# Side-chain changes in a minibinder against a Rieske domain protein

The target was a Rieske domain-containing protein from Ignavibacteriota.

Target sequence: MKLCRDELLKENEGKRFLIDDIEVALFKVGGEIYALGNICPHQHSALIYEGFIEEGCVICPLHGWKFQLKDGIMPSGNRGLASYQVKVADGDVYVKILKKEMNW

Starting binder: QHYREVYGIKPEPRIDLNGKTVVMVGVETKEYPDMMYFMSAREKKDENGKTIMEMIVQDNNGKILRYRFPKTPDYLEEIRKIAEEFLKSIQ

Here is the predicted structure of the unmutated complex.
């Protein structure tokens, strides 16, 4: 699904998207674009897009929980964020949201 | 009593990867002697291009409250005051 122009994303900042009731946070870091779930699992707040970027991670701005940008997993080993595949084509950013798999 | 004996409020400033100030606010209470983060602030530009601080907190109902004020030399003390008033309000 096309979300925005690549140029809309500012380096080291997050941007919030709502896709069929799914909260997504997009980040551009080192020119790479990452897509994570926007809801912090600690208090279920939709604030990950306002997180602070540090050492390949985003830090939740309320309670300081840290999630890896590349896969959404917490370095502490605790519950992480959803991580979505990103594609950039002709300056447009696409994110793949898994809806349903045939082989459950 | 929850939060009635605040022993310390410690704004912890640092600089993000874009050169902007970020502050995590640590709070020490009788119930939480190891400091817990409940709020933060960050440097932003307002609609007129002025440099401000925006502080976020979460109230007892889970609602996110935002406080904006000019980034003056006293901005850490302003953050501490806002944090103190907020902690009184959630008793």
């Amino acid at each position: 699904m096309k979300l925005c122009r690549d140029e809309l994303l500012k380096e080291n900042e997050g941007k919030r998207f709502l896709i069929d009731d799914i909260e997504v946070a997009l980040f551009k870091v080192g020119g790479e674009i990452y897509a994570l779930g926007n809801i912090c699992p600690h208090q279920h707040s939709a604030l990950i897009y306002e997180g602070f970027i540090e050492e390949g991670c985003v830090i939740c701005p309320l309670h300081g929980w840290k999630f890896q940008l590349k896969d959404g997993i917490m370095p502490s080993g605790n519950r992480g964020l959803a991580s979505y595949q990103v594609k950039v084509a002709d300056g447009d950013v696409y994110v793949k949201i898994l809806k349903k798999e045939m082989n459950w | 009593q929850h939060y009635r004996e605040v022993y310390g409020i410690k704004p912890e400033p640092r600089i993000d990867l874009n050169g902007k100030t970020v502050v995590m606010v640590g709070v020490e209470t009788k119930e939480y002697p190891d400091m817990m983060y409940f709020m933060s602030a960050r440097e932003k530009k307002d609609e007129n291009g002025k440099t401000i601080m925006e502080m976020i907190v979460q109230d007892n109902n889970g609602k996110i409250l935002r406080y904006r004020f000019p980034k003056t030399p006293d901005y850490l003390e302003e953050i501490r005051k806002i944090a103190e008033e907020f902690l009184k309000s959630i008793q």

All structures and outcomes described here came from model predictions, and none was measured experimentally.

## Strand 3 and the loop after strand 1

The first mutant, M39->W, was predicted to bind about as well as the starting binder, which remained the reference. On the binder's strand 3, M39 had only grazed target P61 and L62. W39 made a backbone-to-backbone hydrogen bond with L62, and binder S40 made one with P61. However, binder Y37 lost its packing on target H63, and binder I56 came off P61 and L62, so the effects may have cancelled.

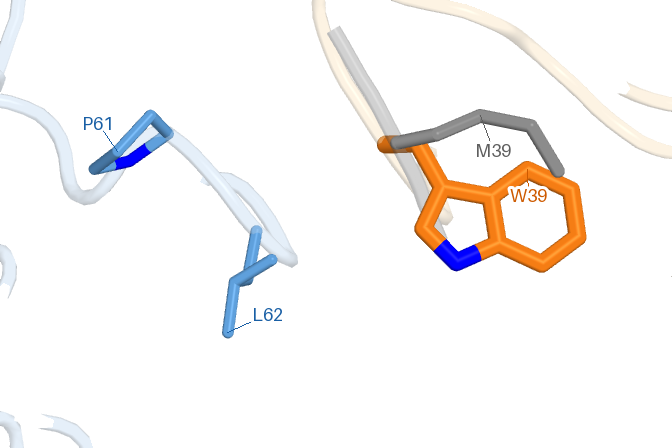
M39->W beside target P61 and L62, with the old side chain in gray, the new one in orange and target residues in blue. Throughout, dashed lines are the polar contacts of just the one model drawn; the description keeps to bonds found in a majority of the models.

A41->S + R42->E + R66->Q gave a large predicted loss, and the complex could not be modelled reliably. Binder A41 had hardly reached target F52, but R42 had lain against that ring and hydrogen-bonded to the backbone of target E50 and G51. Binder R66, on strand 5, had formed a salt bridge with E50. Removing both positive charges and adding a negative one near that glutamate was the likely problem.

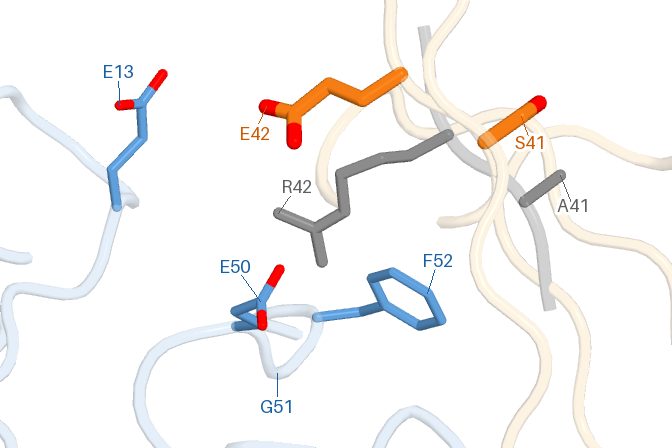
R42->E and A41->S laid onto the reference pose, with target E13, E50, G51 and F52.

With L17->D + E54->D, the modelled interaction got weaker. The binder's loop residue L17 had rested on target N12 and I53, whereas D17 only brushed them and target E54 and E55. Binder position 54, on strand 4, kept a negative charge near target E50. Aspartate plausibly made a poor partner for an isoleucine beside acidic residues, though it was not tested alone.

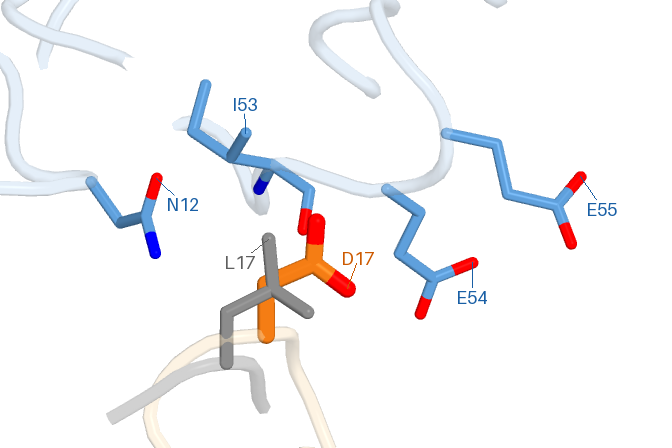
L17->D with target N12, I53, E54 and E55.

N18->D + Q58->R was predicted to bind far worse and had no dependable pose. Binder N18 had hydrogen-bonded to target N12 and the backbone of E11, while binder Q58, on strand 4, had leaned on target L62. Aspartate lacks the amide's hydrogen-bond donor, and arginine would have brought charge to a leucine contact. Either could have been responsible.

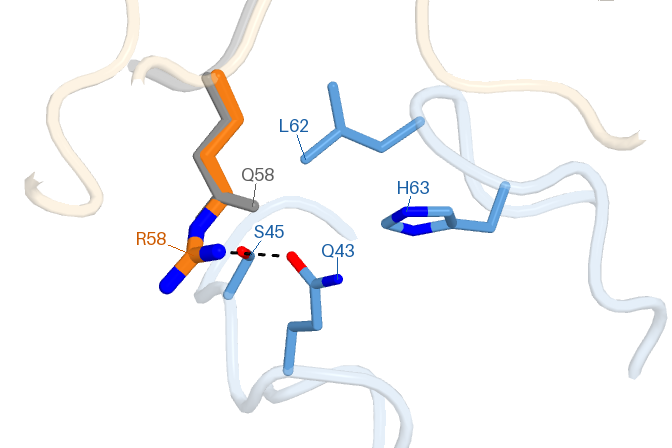
Q58->R with target Q43, S45, L62 and H63.

I15->L + Y37->F left predicted binding essentially unchanged. Binder position 15, on strand 1, had no lasting target contact with either side chain. Y37 had packed on target H63, while F37 only skimmed L62 and H63, suggesting that the tyrosine's contact had contributed little.

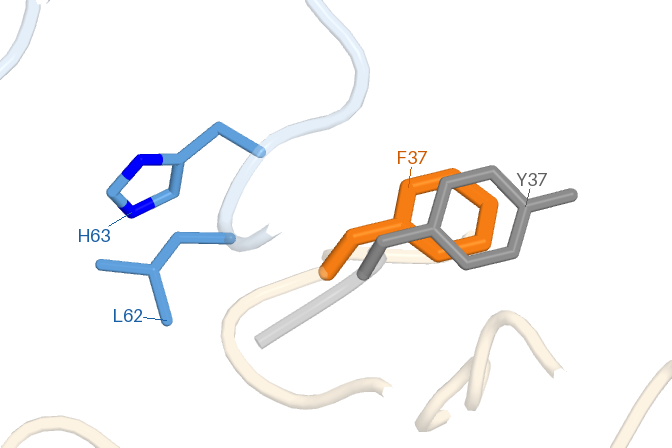
Y37->F beside target L62 and H63.

L17->Y also came out level with the reference in the prediction. The tyrosine kept leucine's contacts with target N12 and I53, reached target E54 and hydrogen-bonded to the backbone of E55. The site evidently had room for a ring, but the extra contacts brought no clear benefit.

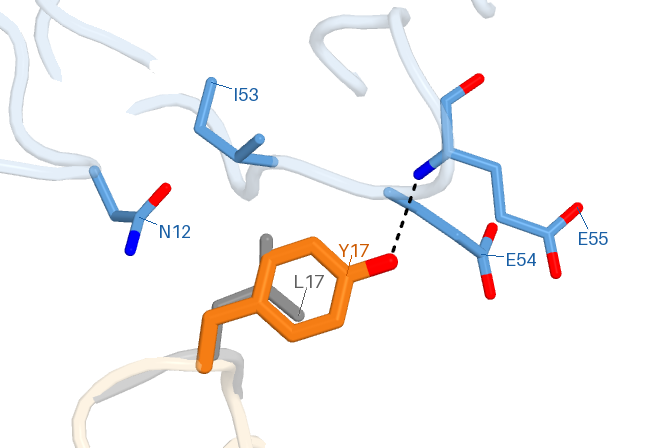
L17->Y with target N12, I53, E54 and E55.

## The sheet facing target F52, P61 and L62, and the neighbouring loop

R14->K + I56->T produced a predicted loss. On the binder's strand 1, lysine preserved the arginine's salt bridge with target E54. On strand 4, I56 had packed against target P61 and L62, but the smaller, more polar threonine made only glancing contact with L47, E50 and L62. The lost nonpolar packing seemed the likelier cause.

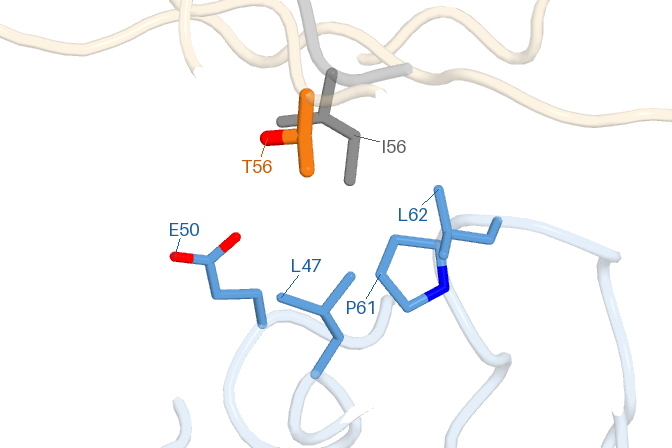
I56->T with target L47, E50, P61 and L62.

The modelled interaction weakened with N18->L. Leucine sat against target E11 and N12 but could not make asparagine's hydrogen bonds to them, and binder L17 slipped off target I53. Because the two side chains are similar in size, this single change suggested that the amide's polar contacts mattered.

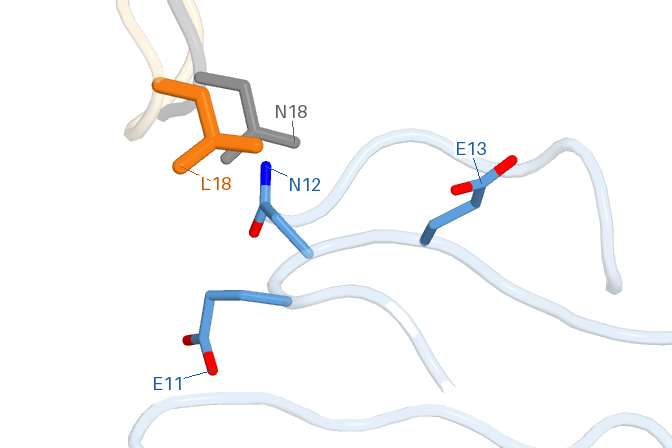
N18->L near target E11, N12 and E13.

F38->L + I56->Y was predicted to bind worse. Binder F38 had been at the fringe of target L62 and H63, and L38 made a backbone-to-backbone hydrogen bond with L62. Y56 gave up target P61 and L62 to pack against and hydrogen-bond with E50. Binder S40 and R42 also lost their packing on target F52. New contacts from binder R14 to F52 and from binder R66 to target Y49 apparently did not compensate.

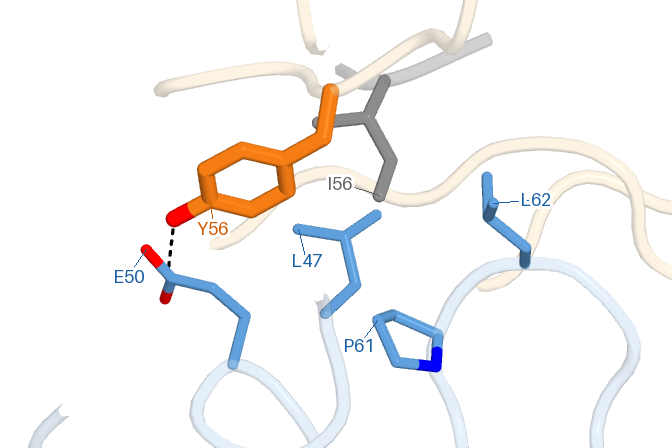
I56->Y with target L47, E50, P61 and L62.

V22->T + R42->G led to another predicted loss. On the binder's strand 2, threonine still met target F52 as valine had. Glycine at 42 gave up the arginine's hydrogen bonds to the target backbone and its packing on F52. Binder I56 also left target L62, although binder Q58 gained a hydrogen bond to target S45. The missing arginine was the more obvious suspect.

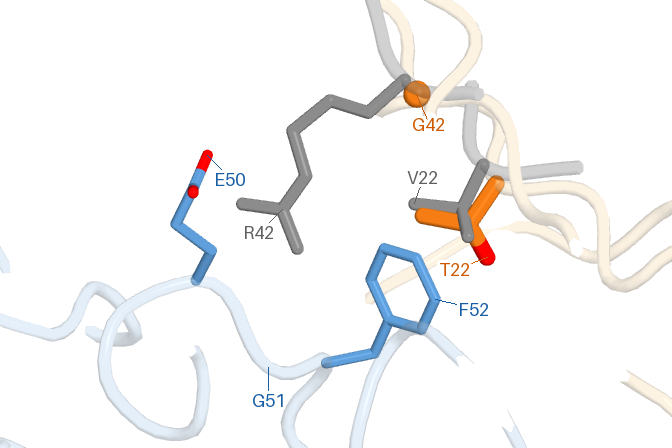
R42->G and V22->T with target E50, G51 and F52.

For S40->G, the modelled interaction got much weaker, and no convincing pose remained. The binder's serine had nestled against target F52 and P61 and hydrogen-bonded to the P61 backbone. Glycine removed that small side chain and may also have loosened strand 3, since it favours strands poorly.

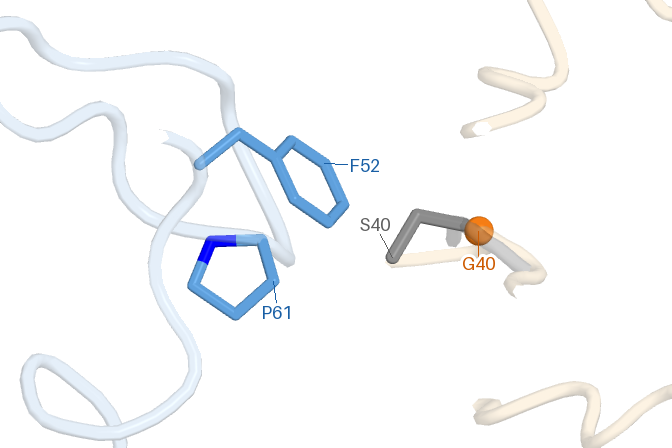
S40->G laid onto the reference pose, beside target F52 and P61.

M39->I + S40->M was predicted to bind worse, again with an uncertain placement on the target. Binder M39 had made only marginal contact and had already tolerated tryptophan, which pointed toward position 40. Methionine was probably too long for the serine's place against target F52 and P61.

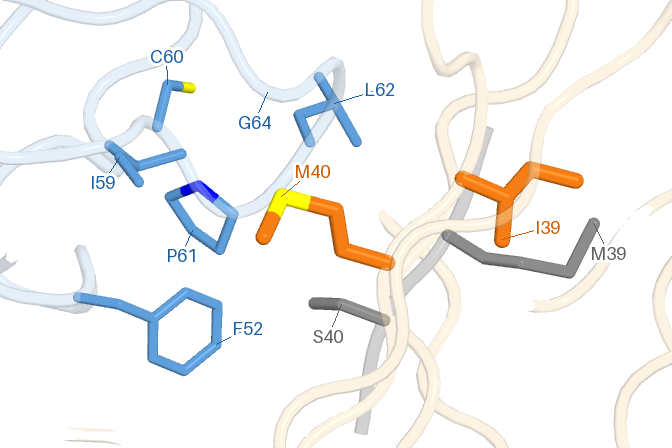
S40->M and M39->I with target F52, I59, C60, P61, L62 and G64.

## Binder residues 17, 18 and 22, and strands 3 and 4

L17->P + V22->Y gave a predicted gain and became the new reference. Binder P17 packed on target N12 and I53 as leucine had, and Y22 took over valine's contact with target F52. Binder N18 now also packed against N12. Proline may have steadied the loop, and tyrosine may have covered F52 more fully, but their contributions could not be separated.

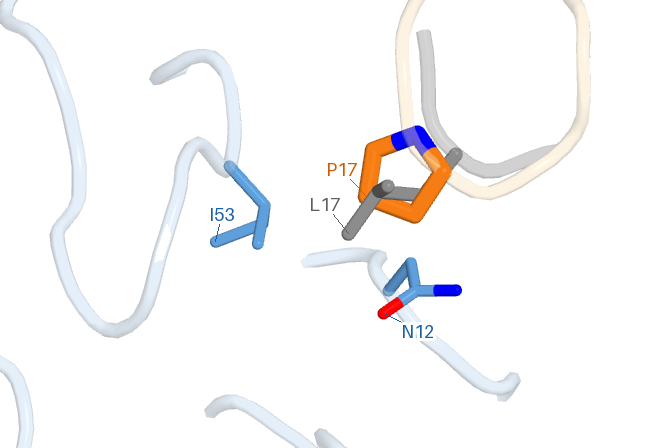
L17->P against target N12 and I53.

N18->Y + S40->W + Q58->H was predicted to bind much worse than this reference, with no reliable pose. It replaced the binder's amide at target E11 and N12, its serine at F52 and P61, and its glutamine at L62 with rings. Crowding at position 40 and lost hydrogen bonds at 18 would both fit the earlier mutants.

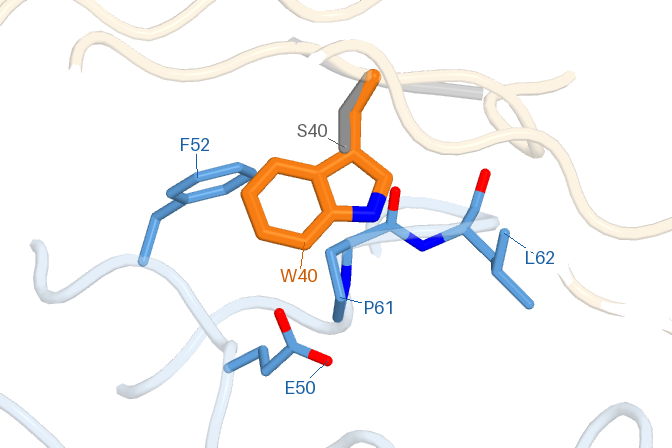
S40->W laid onto the reference pose, with target E50, F52, P61 and L62.

P17->F made the modelled interaction weaker. Phenylalanine still contacted target N12 and I53, but binder N18 lost its packing on N12. The loss came even though binder Y22 gained packing and a hydrogen bond with target E54, and binder R42 gained packing on target E50. Since tyrosine had earlier matched leucine here, proline's effect on loop shape seemed a better explanation than ring size.

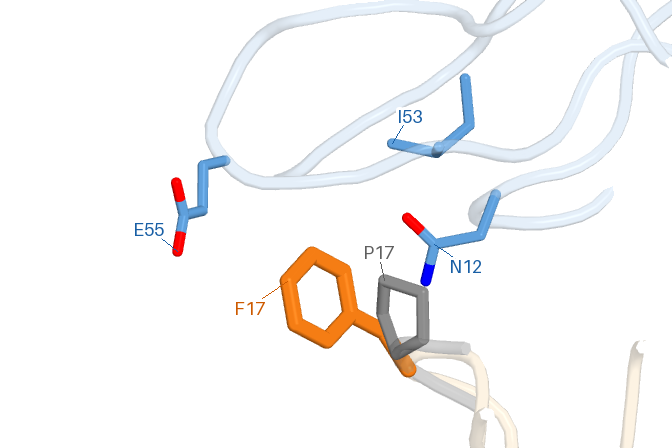
P17->F with target N12, I53 and E55.

Y7->I + Y37->M + I56->M was predicted to bind better, and all three changes were carried forward. Binder position 7, on strand 1, had no steady contact before or after. M37 extended the tyrosine's contact with target H63 to P61 and G64, while M56 kept P61 and L62 and added L47. Binder Q58 gained a hydrogen bond to target S45, and binder M24 left F52. The flexible, nonpolar methionines may have fitted around the target's P61–H63 loop more closely, though no change was tested alone.

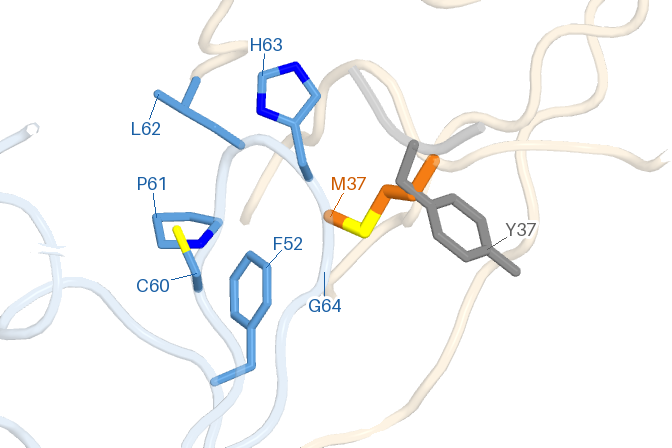
Y37->M with target F52, C60, P61, L62, H63 and G64.

## Along strand 4

V57->A brought a predicted gain and became the reference. Both the binder's valine and the alanine were only just in reach of target L62, and binder Q58 lost its hydrogen bond to target S45. The contacts did not explain the improvement.

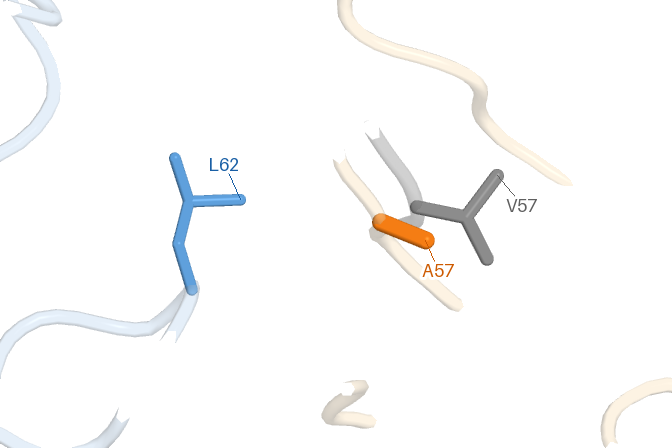
V57->A near target L62.

K50->N made no appreciable difference to predicted binding and was not kept. Neither side chain at this binder position made lasting contact with the target, consistent with a position outside the interface.

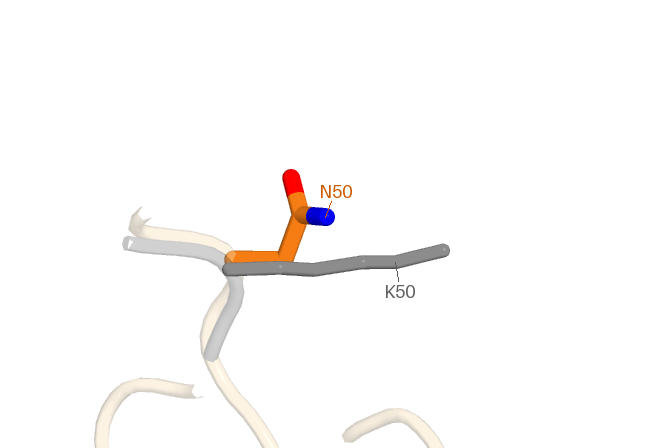
K50->N, with no target residue close enough to be drawn.

E54->S was predicted to bind about the same, so the reference stood. Serine removed the binder's negative charge near target E50 and made no steady contact itself. Binder Q1 gained a hydrogen bond to target H63, and binder R42 gained one to the backbone of target G51. The charge repulsion had apparently cost little, perhaps because binder R66 paired with E50.

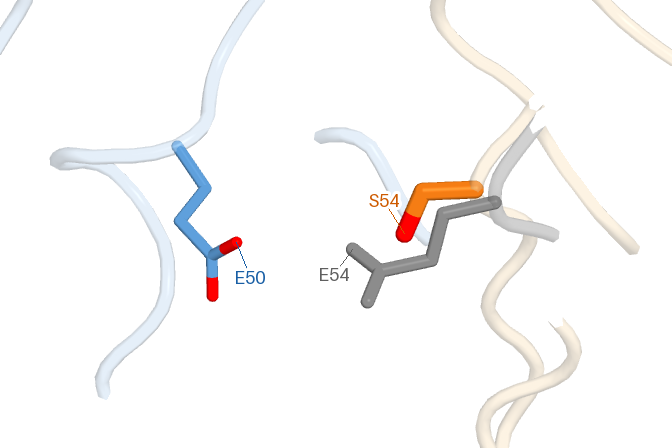
E54->S near target E50.

## What the target wants from a binder

The best design carried Y7->I + L17->P + V22->Y + Y37->M + I56->M + V57->A. It was predicted to bind far better than the starting binder, with a confidently modelled interface.

Final binder: QHYREVIGIKPEPRIDPNGKTYVMVGVETKEYPDMMMFMSAREKKDENGKTIMEMMAQDNNGKILRYRFPKTPDYLEEIRKIAEEFLKSIQ

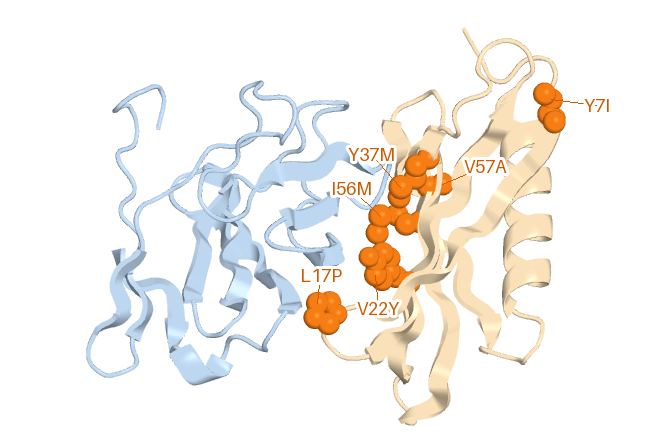
The final complex, with the target in pale blue, the binder in pale orange and side chains that differ from the start as orange spheres.

The predictions favoured close packing on target F52, P61 and L62, with a small serine at binder position 40 hydrogen-bonding to the P61 backbone. Around it, they favoured tyrosine at binder 22 against F52 and flexible methionines at 37 and 56, though these arrived in combined mutants. Binder Q58 and I64 completed the cover over L62. At target E11, N12 and I53, the preferred binder pair was P17 and N18, plausibly a rigid residue beside a hydrogen-bonding amide.

The favoured designs also kept positive side chains facing the target's acidic stretch: binder R14 paired with target E54, R66 paired with E50, and R42 held the E50 backbone while lying on F52.

The predictions argued against glycine or bulky residues at binder 40 and against replacing N18. Mutants that removed R42, put aspartate at 17, or put threonine or tyrosine at 56 also lost predicted binding, always alongside other changes. Extra hydrogen bonds alone were no reliable guide to a predicted gain.